# Editing a minibinder against a DUF86 domain-containing protein

The target was a DUF86 domain-containing protein from the Rhizobium/Agrobacterium group.

Target sequence: MKEDGLLSYLDDMRLAANKARLFLRGINEQEFNADERTQMAIMMALALIGEAASRIDTLYPAFVSDHPEIAWSKIRAMKNLIAYDHYRAELPLLWRTASVSIPELLDQLDLIRDWHTQGE

Starting binder: MKSIKIELLELAEELLSSDVFSEKIAKLFIKLIKKYIKVENGDGSESDEEEVRKLIREVVKALNKQ

Predicted complex (target, then binder):
Amino acid sequence: MKEDGLLSYLDDMRLAANKARLFLRGINEQEFNADERTQMAIMMALALIGEAASRIDTLYPAFVSDHPEIAWSKIRAMKNLIAYDHYRAELPLLWRTASVSIPELLDQLDLIRDWHTQGE
Amino acid sequence: MKSIKIELLELAEELLSSDVFSEKIAKLFIKLIKKYIKVENGDGSESDEEEVRKLIREVVKALNKQ
Repeated sequence: MKEDGLLSYLDDMRLAANKARLFLRGINEQEFNADERTQMAIMMALALIGEAASRIDTLYPAFVSDHPEIAWSKIRAMKNLIAYDHYRAELPLLWRTASVSIPELLDQLDLIRDWHTQGE
Repeated sequence: MKSIKIELLELAEELLSSDVFSEKIAKLFIKLIKKYIKVENGDGSESDEEEVRKLIREVVKALNKQ
């Protein structure tokens, strides 16, 4: 059973987004700011999400154009934030990304997955 | 055989479940994230991918050594 390159990148993104949501389960902003382990786990998930989005943008630009409900440029920027800047100075952005943007992305990715399953 | 992406997610889960955390582990983890991003940007070489897998093993070893 072989998946398309696009579907594989979408699955990578969805898996990482789902893990990020699970990593924050039961954690508020104050707890997140004090928990370096959770911060590190979230940064790993965001790096994977951003890399998958960059691959989709590069290899499947028509798909990106067809799905403007997904904030592609914001998602791609997630990896740049982690790779280039002091993550501790950007904890409010990291929290907002993980607690708001990722659940929104996951919902959107789940809708796309449901469409793909039905459209086979 | 697991992909690097799955190994990285599993490593993140192990970090959260481990009672072991130190400045050394934090530095290794950040180094790992940065190296992975560099490889995916296409600036990396075959030796850079080996370094990612080596860093994964170093973090796993550090988390399991206490």

All structures and binding changes described here were computed, and none was checked by experiment.

## The surface around target M40 and M44

The first mutant, L8V/I30N/I33F, had a far lower predicted affinity than the starting binder. Valine at binder position 8 still reached target M44 but fell short of L48. The polar N30 only grazed target M40, where isoleucine had rested against M40, M43 and Y87. F33 kept target M43 and M44 and added I82, but that apparently did not offset the hydrophobic packing lost elsewhere.

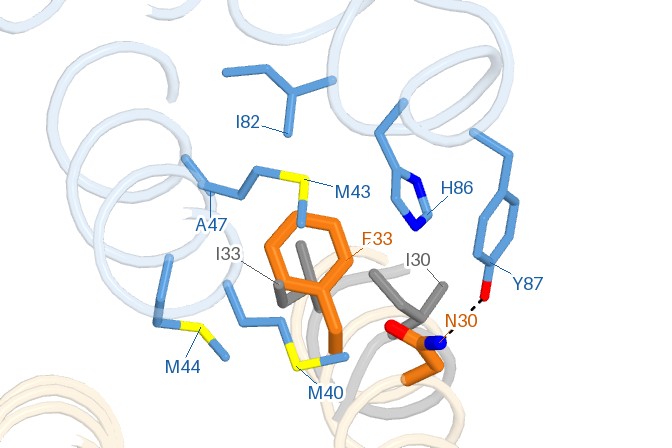
Binder edits I33F and I30N near target M40, M43, M44, I82 and Y87, with old side chains gray, new ones orange and target residues blue. Each close-up shows one of several predicted models, with close polar atoms joined by dashes; the text follows the consensus of the predictions, so the two can differ.

With L16A/F29L/E40M, the modelled interaction got weaker. Binder L16 had spanned target F23, R37, T38 and A41, whereas alanine reached only F23. L29 still lay against target M40 and M44, and the methionine at position 40 still met target E51. The shortened side chain at 16 was the likeliest cause, though it was not tested alone.

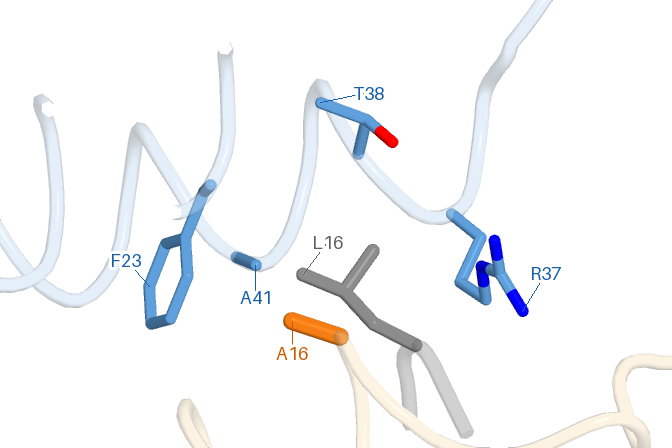
Binder edit L16A beside target F23, R37, T38 and A41.

L8K/N41S was predicted to be severely damaging, and no reliable bound arrangement emerged. Binder L8 had sat against target M44 and L48, a greasy site where a lysine's charge would probably be costly. Binder N41 had hydrogen-bonded to target K79, which a shorter serine might not reach.

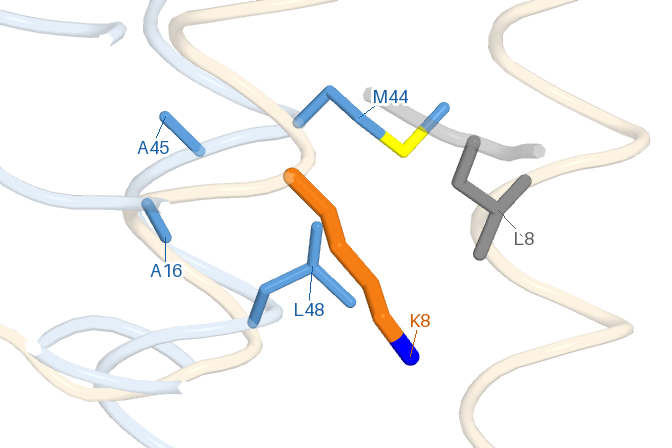
Binder edit L8K near target M44 and L48, overlaid on the earlier design's pose.

V20Q/I30D/L32I was predicted to be tolerated, so the starting binder remained the running best. Q20 found no lasting partner, and I32 only brushed target M44. D30 gave up the isoleucine's packing and sat near the like-charged target D85, which binder K34 now touched. The contacts do not explain why this cost so little, but they suggest that losing I30 was not the whole problem in the first mutant.

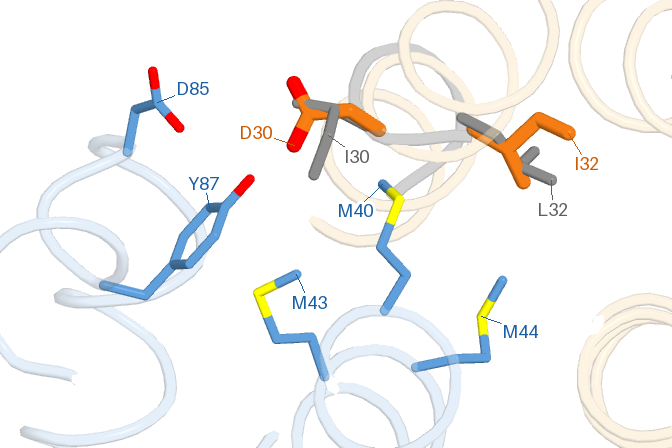
Binder edits I30D and L32I near target M40, M43, M44, D85 and Y87.

## The charged rim at target D12, E51 and R55

Predicted affinity was about unchanged for F21K/E40R. Arginine at binder position 40 replaced a like-charge approach to target E51 with a salt bridge. It also made a backbone hydrogen bond with target R55, but brought its own positive charge near that arginine. In the binder's loop, K21 lost most of the phenylalanine's packing against target E36 and R37. Gains and losses may have cancelled.

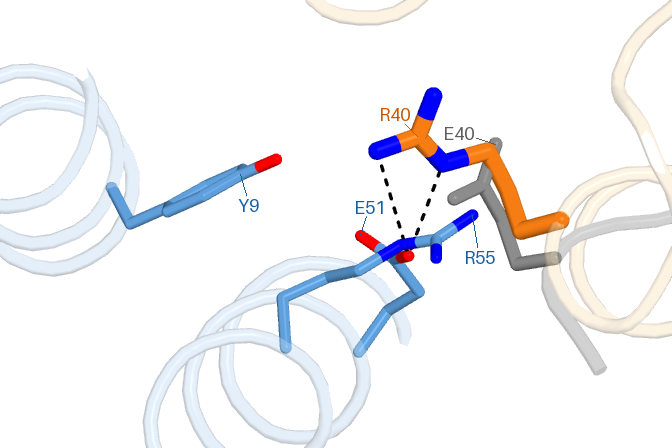
Binder edit E40R beside target E51 and R55.

K5E/I33V also left the modelled interaction much as it was. Reversing the charge at binder position 5 removed the salt bridge to target D12, although the side chain still rested on L48. V33 kept target M44 and traded M43 for I82. The salt bridge therefore seemed dispensable in this setting.

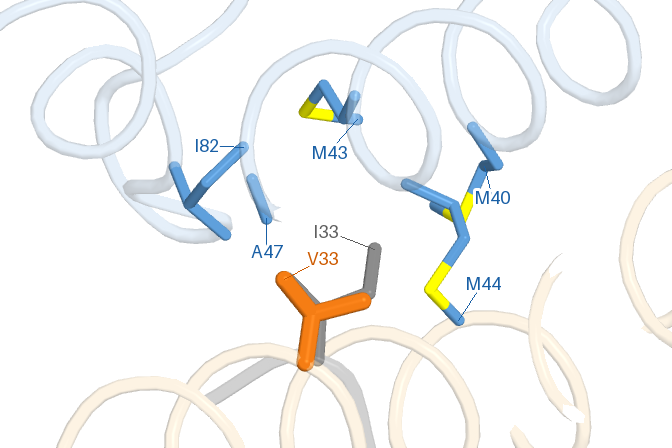
Binder edit I33V among target M40, M43, M44, A47 and I82.

For K5R/L15V/F21L, predicted affinity was higher, and this mutant became the running best. R5 kept the lysine's salt bridge to target D12 and its packing on L48, despite lying near target R55. L21 preserved the contacts with target E36 and R37, while V15 drew back from R37 and M40. Arginine's broad charged group may suit the aspartate, but the contacts offer no clear explanation for the gain.

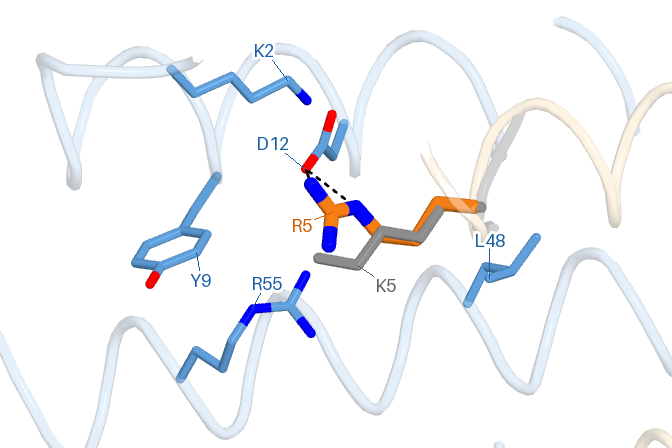
Binder edit K5R near target D12, L48 and R55.

R5Y/I33L, made on this new running best, was predicted to be damaging. Y5 exchanged the salt bridge for backbone hydrogen bonds with target D12 and L48 and extra packing on A16. L33 reached target M44, A47 and I82 but left M43, and nearby binder I30 and L32 lost their hold on target M43 and M44, respectively. Since glutamate had been tolerated at 5, ring bulk or altered packing along the second helix seemed likelier causes than the missing charge.

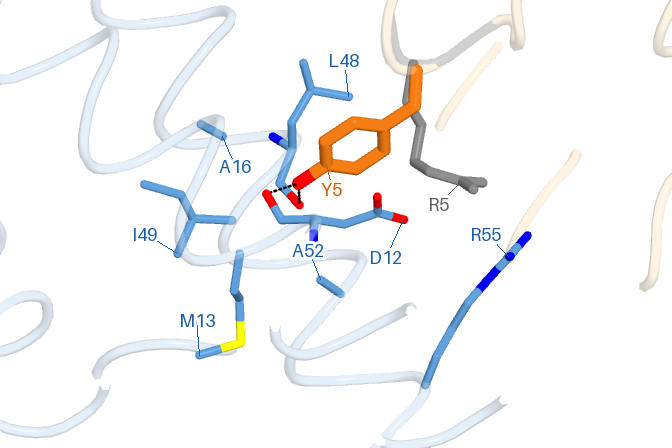
Binder edit R5Y near target D12, A16, L48 and R55.

## The first helix and loop, from target K19 to R37

The modelled interaction got much weaker with E13R/L32M, leaving no dependable pose to inspect. Binder E13 had formed a salt bridge with target K19 and lain against F23, so arginine would be expected to turn attraction into repulsion. The simultaneous replacement of L32, which had touched target M44, could also have contributed.

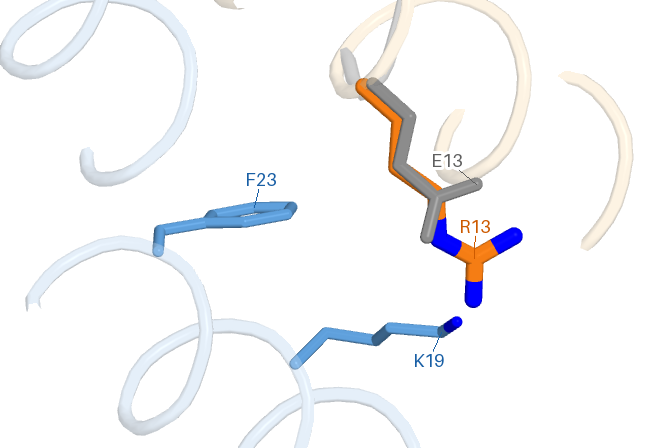
Binder edit E13R near target K19 and F23, overlaid on the earlier design's pose.

V15L/K27E made little difference to predicted affinity and was not kept. Restoring leucine at binder position 15 recovered packing on target R37 and M40, and binder L16 regained target A41. Neither lysine nor glutamate at 27 held a steady target contact. This suggested that L15V had contributed little to the earlier improvement.

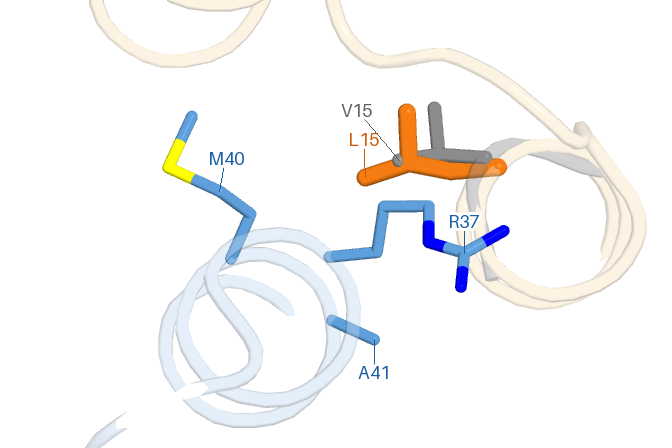
Binder edit V15L beside target R37, M40 and A41.

V15L/L21P/E40A was predicted to be tolerated, with no clear gain. L15 again packed on target R37 and M40, and both it and binder V20 made backbone hydrogen bonds with R37, although P21 largely withdrew from the target. A40 removed the like-charge approach to target E51, but also a salt bridge that E40 had been making with R55. Binder R5 picked up a salt bridge to target E51, while N41 lost its bond to target K79. These polar contacts appeared to be exchangeable.

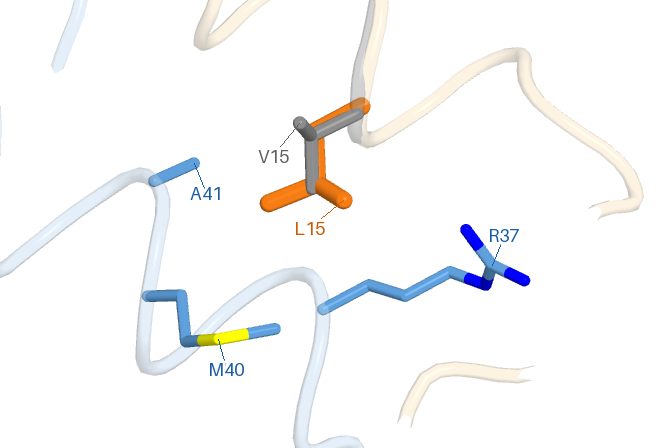
Binder edit V15L with target R37, M40 and A41 alongside.

Predicted affinity was far lower for R5W/E13D/I33V. W5 left target D12 and lay against M44, A47 and L48. D13 kept the salt bridge to target K19, and V33 swapped target M43 for M40. Binder L32 lost target M44, and E40 lost its bridge to target R55. With V33 tolerated earlier and D13 still paired, the tryptophan was the main suspect, echoing the tyrosine, though the shorter acid could not be cleared.

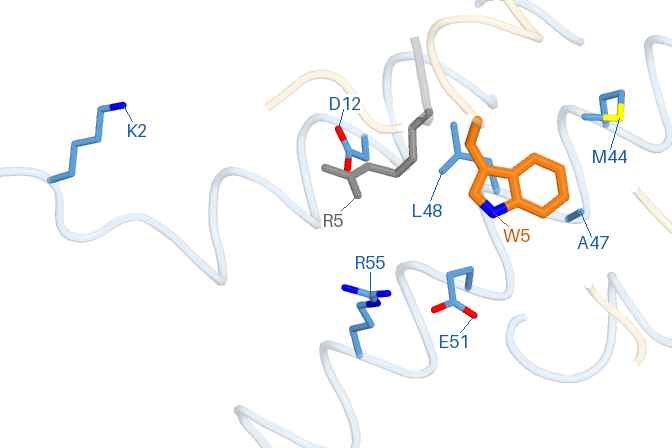
Binder edit R5W near target D12, M44, A47 and L48.

L8M/L16F was predicted to be highly damaging and gave no convincing complex. Both edits kept hydrophobic character, so shape probably mattered. Binder L8 had fitted against target M44 and L48, and L16 against F23, R37 and T38. A flexible methionine might fill the first site less well, or a phenyl ring might crowd the second.

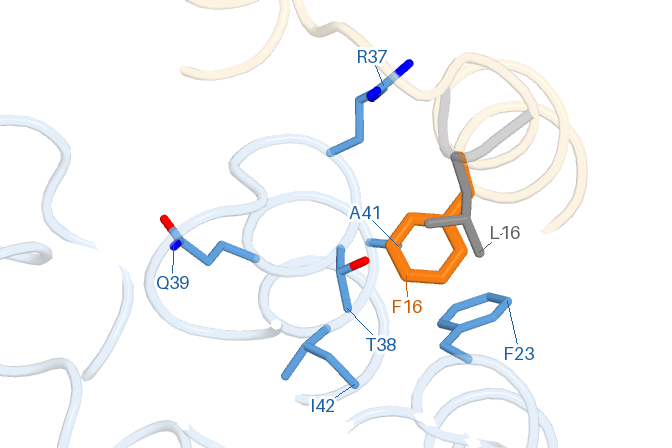
Binder edit L16F near target F23, R37, T38 and A41, overlaid on the earlier design's pose.

## The second helix and the loop leading into it

F29D/I30V/Y36H made the modelled interaction far weaker, and the binder could not be placed with confidence. Binder F29 had covered target M40 and M44, I30 had touched M40 and M43, and Y36 had lain across L48 and E51. Putting a carboxylate against methionines was plausibly the largest cost, perhaps compounded by the smaller, more polar ring at 36.

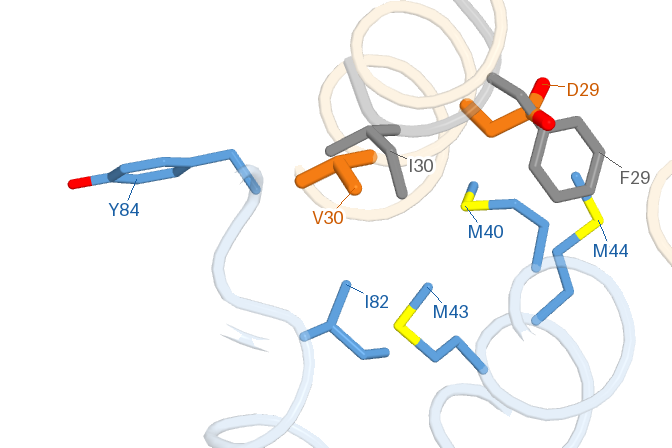
Binder edits I30V and F29D near target M40, M43 and M44.

Predicted affinity was also much lower for D19I/L21I/Y36K, again without a trustworthy pose. Binder D19 had only skimmed target R37, while L21 had packed on E36 and R37. Two beta-branched residues may have strained the loop. Alternatively, lysine may have been a poor substitute for the tyrosine ring over target L48, even with E51 available as a charge partner.

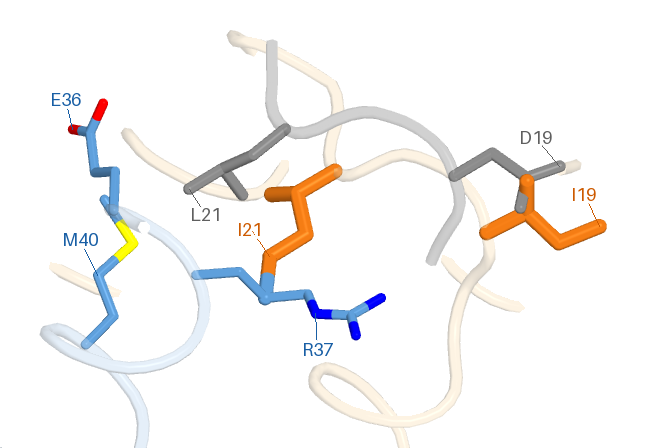
Binder edits L21I and D19I near target E36, R37 and M40.

The modelled interaction got stronger with V20H/A26I, which became the running best. Alanine at binder position 26 had scarcely reached target M40, whereas isoleucine packed against both M40 and E36, the latter a contact that binder L21 gave up. H20 lightly touched target R37, where valine had found no steady partner. The larger hydrophobic side chain at 26 probably filled spare room, although the two edits were not separated.

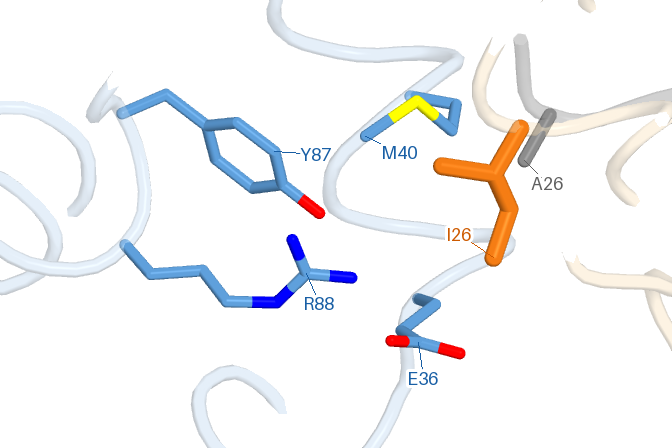
Binder edit A26I near target E36, M40, Y87 and R88.

## What this target wants from a binder

That last mutant was the overall best. It carried K5R/L15V/V20H/F21L/A26I and had a confidently modelled interface, with higher predicted affinity than the start.

Final binder: MKSIRIELLELAEEVLSSDHLSEKIIKLFIKLIKKYIKVENGDGSESDEEEVRKLIREVVKALNKQ

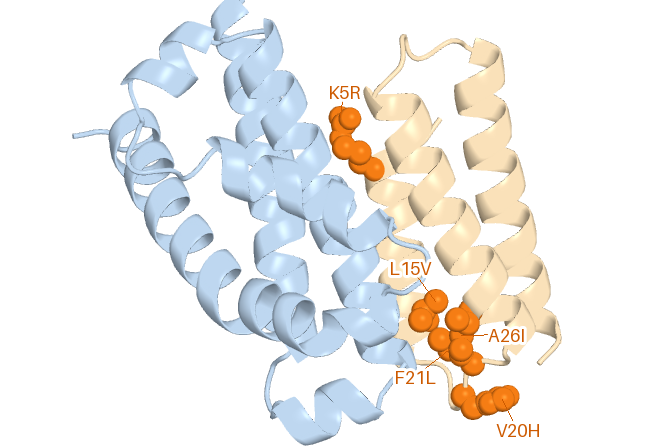
The whole final complex, with the target pale blue, the binder pale orange and side chains that differ from the start as orange spheres.

The predictions favor a well-fitted hydrophobic face over target F23, M40, M44 and L48. On the binder's first helix, that means leucines at 8 and 16, alongside the untested L9 and A12. On the second, it means aromatic rings at 29 and 36, a medium aliphatic residue at 33, and probably isoleucine at 26 to cover target M40. Every mutant that altered 8, 16, 29 or 36 had lower predicted affinity, though always with other edits present.

At the rim, the predictions favor glutamate at binder position 13 facing target K19, and lean toward arginine at 5 facing target D12. Binder positions 15, 20, 21, 27, 30 and 40 each accepted some substitutions, and extra contacts there did not reliably help. The changes they argue against are charges on the methionine-rich patch, smaller or bulkier replacements for the leucines at 8 and 16, a positive residue opposite target K19, and large aromatic rings at binder position 5.